# Side-chain changes in a nanobody directed at an SRPBCC domain

A surface rich in carboxylates and serine hydroxyls is well solvated, and a binder must replace the water it displaces with polar partners of its own. This is the problem posed by a largely helical site on an SRPBCC domain-containing protein from unclassified Halobacteriales, approached here with a nanobody (VHH). All structures and all shifts in binding described below come from computation, not measurement.

Target sequence: MVALRLVGTPRRPRVTYISRRRRSAVTWHLRAETTVGASPSVVWSVLVDVESYPEWNPVLRVRGDLAEGERLWALLIDRDLPPTPFRPAVTRVDPGRELRWRTTFPLGTVTAEHSFRMEPAPEGTRFVQSEWFEGSLVDPVLRRLSGSVRRVFDRMNEAMAVRAPHLADADDTEG

Starting nanobody: EVQLVESGGGVVQPGGSLRLSCVASRIDVRDHNMAWYRQTPGNQRDWLATINIFGRTNYADSVKGRFTVSRDNAKNTVYLQMNSLRPEDTALYYCRDKNNGYWGQGTLVTVSS

Numbering runs sequentially along each chain and follows no antibody scheme. Every change is made in the binder, and each trial is compared with the working design, the best obtained up to that point.

## CDR2 and the base of CDR3

The first trial changes isoleucine 53 to threonine and asparagine 58 to arginine. Ile53 rests against target Ser45, while Asn58 lies on target Glu51 and hydrogen-bonds to target Ser52. Together the changes produce a predicted loss in binding and are not kept. Thr53 meets target Leu167 instead, and Arg58 bonds to the backbone of Glu51 in place of Ser52. Binder Asp31 gains a backbone hydrogen bond to Ser45, but framework Trp47 loses contact with Glu51. The loss cannot be assigned to either change alone.

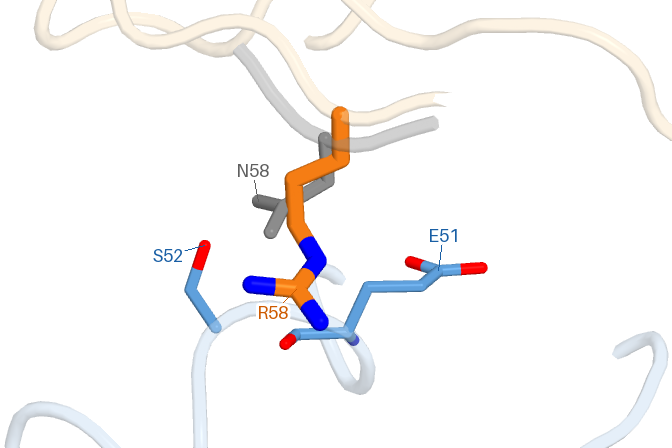
Asparagine 58 to arginine beside target Glu51 and Ser52, with the old side chain gray, the new one orange and target residues blue. Throughout, dashed lines are the polar contacts of just the one model drawn; only those that persist from model to model count as bonds in the text.

The second trial changes only isoleucine 53, the neighbor of target Ser45, to leucine. This is expected to weaken binding greatly, and the variant has no reliable modelled position on the target. Since the two residues are isomers, shape probably matters more here than hydrophobicity.

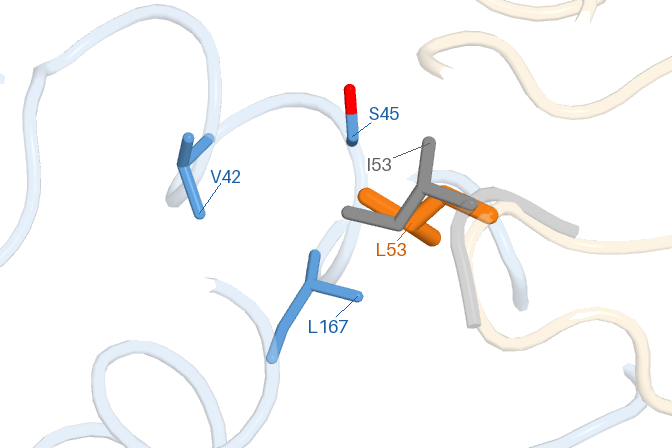
Isoleucine 53 to leucine, with target Val42, Ser45 and Leu167.

The third trial changes phenylalanine 54 to alanine and arginine 96 to serine. Phe54 leans on target Leu167, and Arg96 forms a salt bridge with target Asp65. In this variant, predicted recognition of the target is far poorer than in the working design, and the complex cannot be modelled with confidence. A nonpolar contact and an ion pair are removed at once, so either could be responsible.

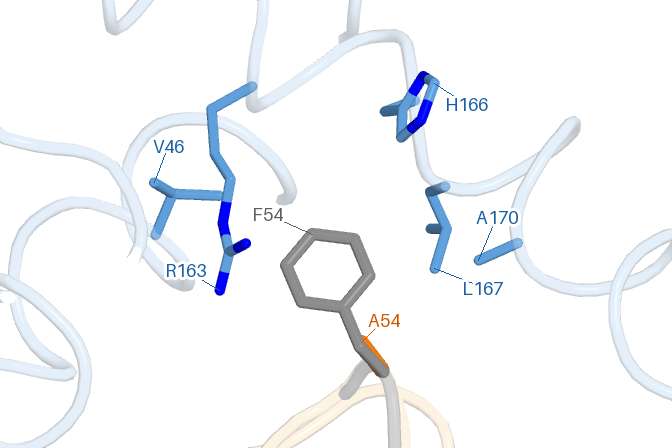
Phenylalanine 54 to alanine, laid onto the earlier design's pose, near target Val46, Arg163 and Leu167.

Asparagine 52, which hydrogen-bonds to target Asp49, is changed to glutamine in the fourth trial. Set against the working design, the variant's predicted binding is judged much worse, and its placement is uncertain. The amide is retained, but an extra methylene may carry it beyond its partner.

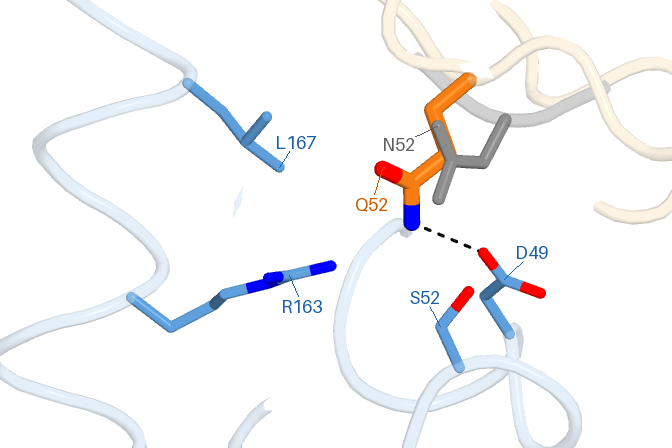
Asparagine 52 to glutamine, with target Asp49, Ser52, Arg163 and Leu167.

## CDR1 and CDR3

The fifth trial changes aspartate 31, which only grazes target Ser45, to lysine. Predicted affinity increases, and the variant becomes the working design. Lys31 brushes Ser45 and target Asp171 without forming a steady salt bridge. The likely benefit is electrostatic, since a positive charge replaces a negative one beside an acidic surface.

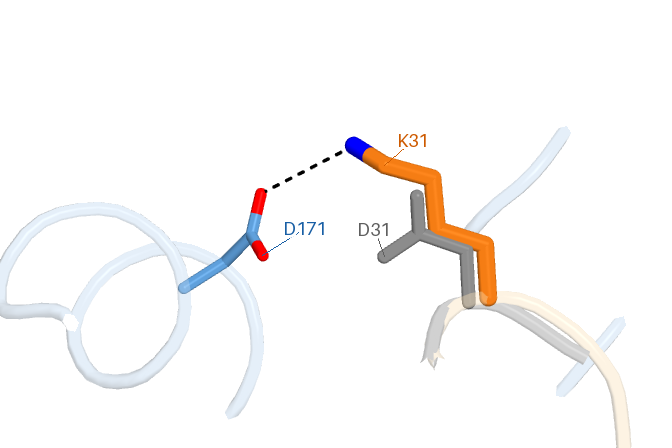
Aspartate 31 to lysine, near target Asp171.

The sixth trial changes aspartate 28 to threonine and lysine 98 to arginine. Asp28 has no persistent target contact, whereas Lys98 pairs with target Glu51. Introduced into the working design, the changes produce a computed gain in binding, and both are carried forward. Thr28 remains clear of the target, and Arg98 keeps the salt bridge. Removing a negative charge may help, as may the guanidinium's broader reach for a carboxylate, but the trial does not separate these effects.

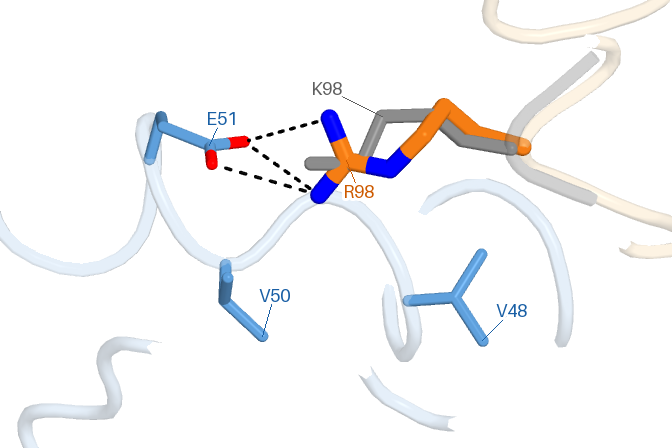
Lysine 98 to arginine, with target Val48, Val50 and Glu51.

The seventh trial changes asparagine 99 to methionine. Asn99 sits against target Trp44, bonds to it through the backbone, and also hydrogen-bonds to target Ser45. The change is expected to weaken binding and is dropped. Met99 preserves the Trp44 contacts but merely rests on Ser45. Losing that hydrogen bond may contribute, and a new salt bridge between binder Arg30 and target Asp171 does not offset the loss.

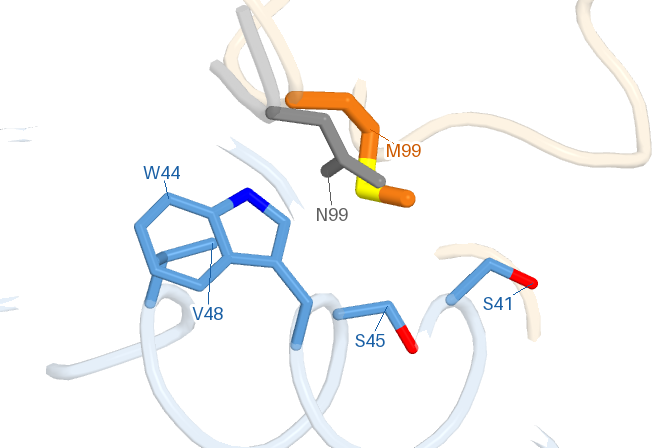
Asparagine 99 to methionine, with target Ser41, Trp44, Ser45 and Val48.

Histidine 32, which makes no lasting contact with the target, is changed to asparagine in the eighth trial. Modelled recognition improves over the working design, and the change is adopted. Asn32 also stays out of the interface, but binder Arg30 now pairs with target Asp171. The effect may be indirect, through the conformation of CDR1, although the same bridge appears in the less favorable Met99 variant.

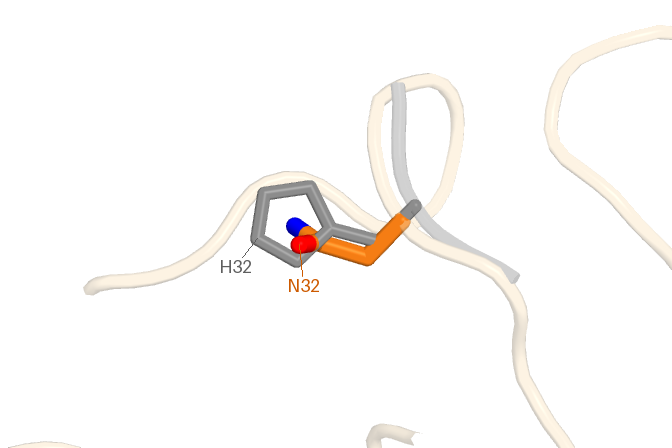
Histidine 32 to asparagine, with no target residue close enough to be drawn.

## The loops facing the target helices

The ninth trial changes asparagine 58, in contact with target Glu51 and Ser52, to threonine. Its predicted binding is judged about equivalent, so the working design retains Asn58. Thr58 still lies on Glu51 but lacks the hydrogen bond to Ser52, and binder Phe54 gains contact with target Val42. That hydrogen bond thus appears dispensable, or is compensated by the added packing.

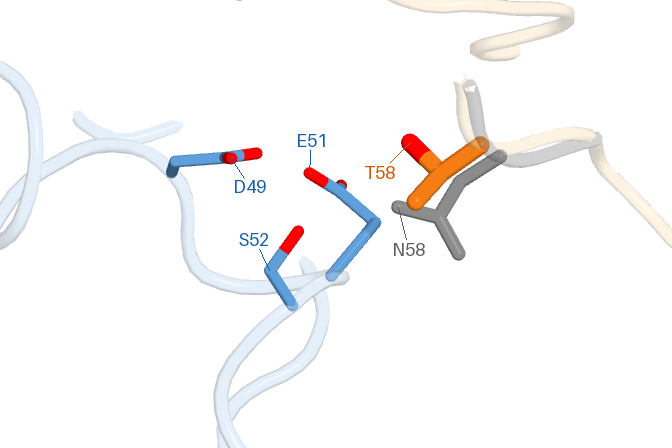
Asparagine 58 to threonine, with target Asp49, Glu51 and Ser52.

The tenth trial changes phenylalanine 54 to aspartate and asparagine 99 to tyrosine. Phe54 by now covers target Val46 and Leu167, and Asn99 engages target Trp44 and Ser45. Computed affinity decreases sharply, with no dependable binding arrangement, and neither change is kept. A carboxylate on a nonpolar patch and a large ring in place of a small amide are both plausible causes.

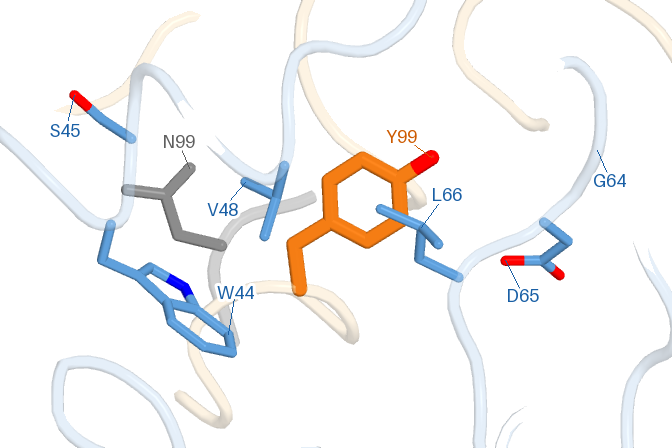
Asparagine 99 to tyrosine, with target Trp44, Ser45, Val48 and Asp65 among the neighbors.

The eleventh trial changes asparagine 33, which hydrogen-bonds to the backbone of target Ser45, to tyrosine. This produces a large predicted loss in binding, and the nanobody is no longer placed convincingly. The ring probably cannot reproduce the amide's close approach to the helix backbone.

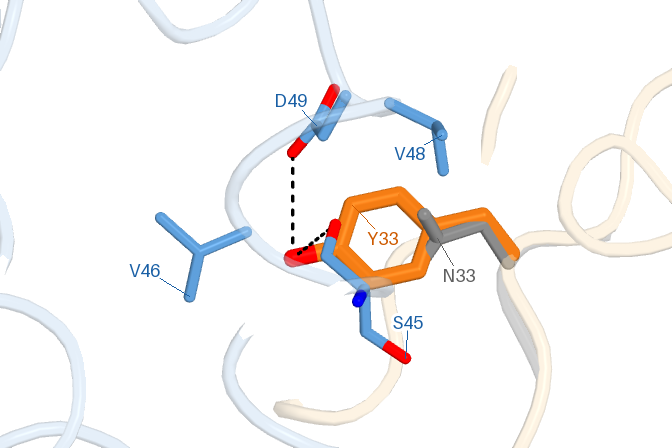
Asparagine 33 to tyrosine, with target Ser45, Val46, Val48 and Asp49.

## The tip of CDR3

In the twelfth trial, asparagine 99, the partner of target Trp44 and Ser45, is changed to aspartate. This is expected to weaken binding, and Asn99 stays. Asp99 keeps both hydrogen bonds and lies against both residues, while binder Phe54 additionally meets target Arg163. The contacts do not explain the loss, which may reflect negative charge near an acidic site. Taken with the methionine result, this suggests a need for both polarity and neutrality.

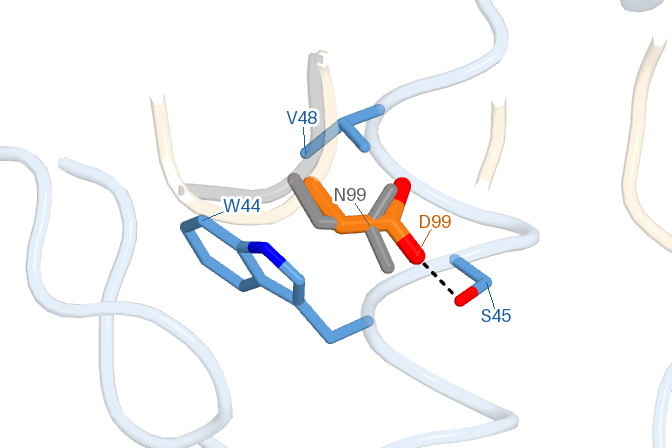
Asparagine 99 to aspartate, with target Trp44, Ser45 and Val48.

The thirteenth trial changes asparagine 100, in marginal contact with target Pro95, to threonine. Predicted recognition is poorer than in the working design, which is left unaltered. Thr100 touches Pro95 just as lightly, so the contacts offer no explanation.

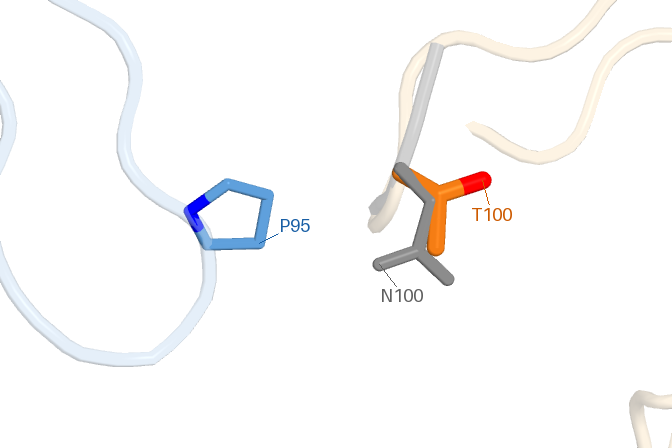
Asparagine 100 to threonine, beside target Pro95.

## Around target Asp49

The fourteenth trial changes threonine 50, which skims target Asp49 and Glu51, to proline. The variant's computed binding is judged far worse, and it is discarded. Pro50 makes no stable contact and the nanobody shifts: binder Asn58 loses target Glu51 and Ser52, while binder Asn99 settles against target Ser45. Proline lacks a backbone NH and may distort the strand that supports CDR2.

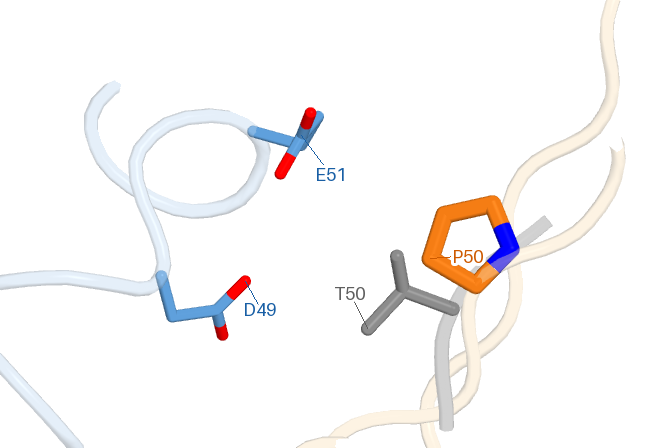
Threonine 50 to proline, with target Asp49 and Glu51.

The fifteenth trial changes asparagine 33, bonded to the backbone of target Ser45, to isoleucine. Predicted affinity decreases steeply relative to the working design. Ile33 lies against target Ser45, Val48 and Asp49 without the hydrogen bond, and binder Phe54 loses target Val46. As with tyrosine, nonpolar bulk seems a poor substitute for the amide.

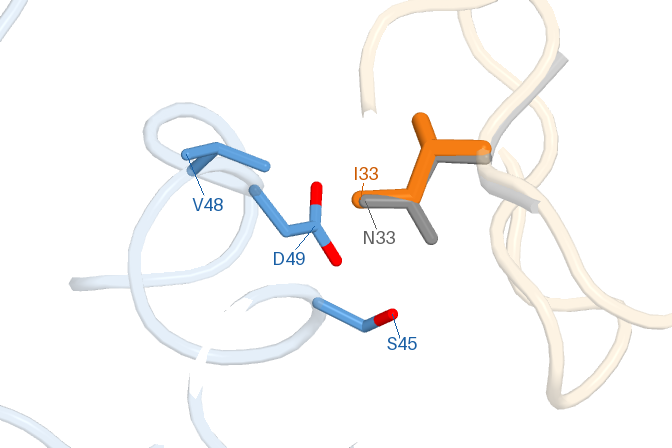
Asparagine 33 to isoleucine, with target Ser45, Val48 and Asp49.

## The interface as a whole

The best design is that of the eighth trial, which carries Thr28, Lys31, Asn32 and Arg98. It is predicted to bind far better than the starting nanobody, and its interface is modelled with confidence.

Final nanobody: EVQLVESGGGVVQPGGSLRLSCVASRITVRKNNMAWYRQTPGNQRDWLATINIFGRTNYADSVKGRFTVSRDNAKNTVYLQMNSLRPEDTALYYCRDRNNGYWGQGTLVTVSS

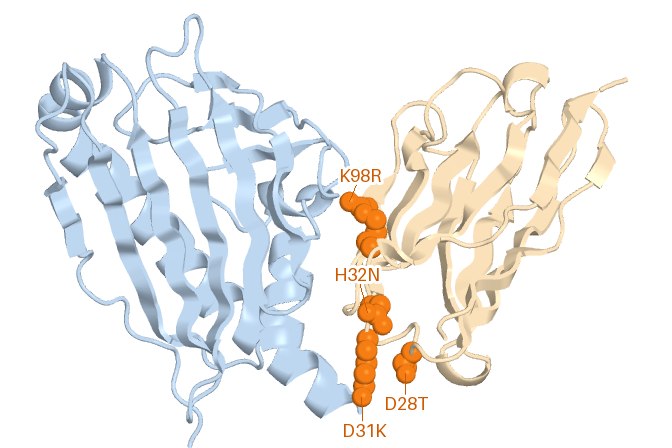
The whole final complex, with the target pale blue, the binder pale orange and the side chains that differ from the start as orange spheres.

The predictions favor a binder that meets this site's acidity with positive charge. Binder Arg30, Arg56, Arg96 and Arg98 pair with target Asp171, Glu55, Asp65 and Glu51, respectively, and even at the margin lysine is preferred to aspartate at binder position 31.

Within that charged setting, they favor short, neutral amides: binder Asn33 at the backbone of target Ser45, Asn52 at target Asp49, and Asn99 at target Trp44 and Ser45. Packing comes from binder Ile53 on Ser45, Phe54 on target Val46 and Leu167, and Trp47 on target Glu51, although Phe54 and Trp47 are not tested in isolation. Binder position 58 accepts asparagine or threonine.

The changes predicted to be best avoided are bulkier or nonpolar replacements for the three amides, negative charge at binder position 99, leucine at 53, threonine at 100 and proline at 50. Chemical similarity is no safeguard at the center of this interface, and the modelled gains come from changes that leave its hydrogen bonds intact.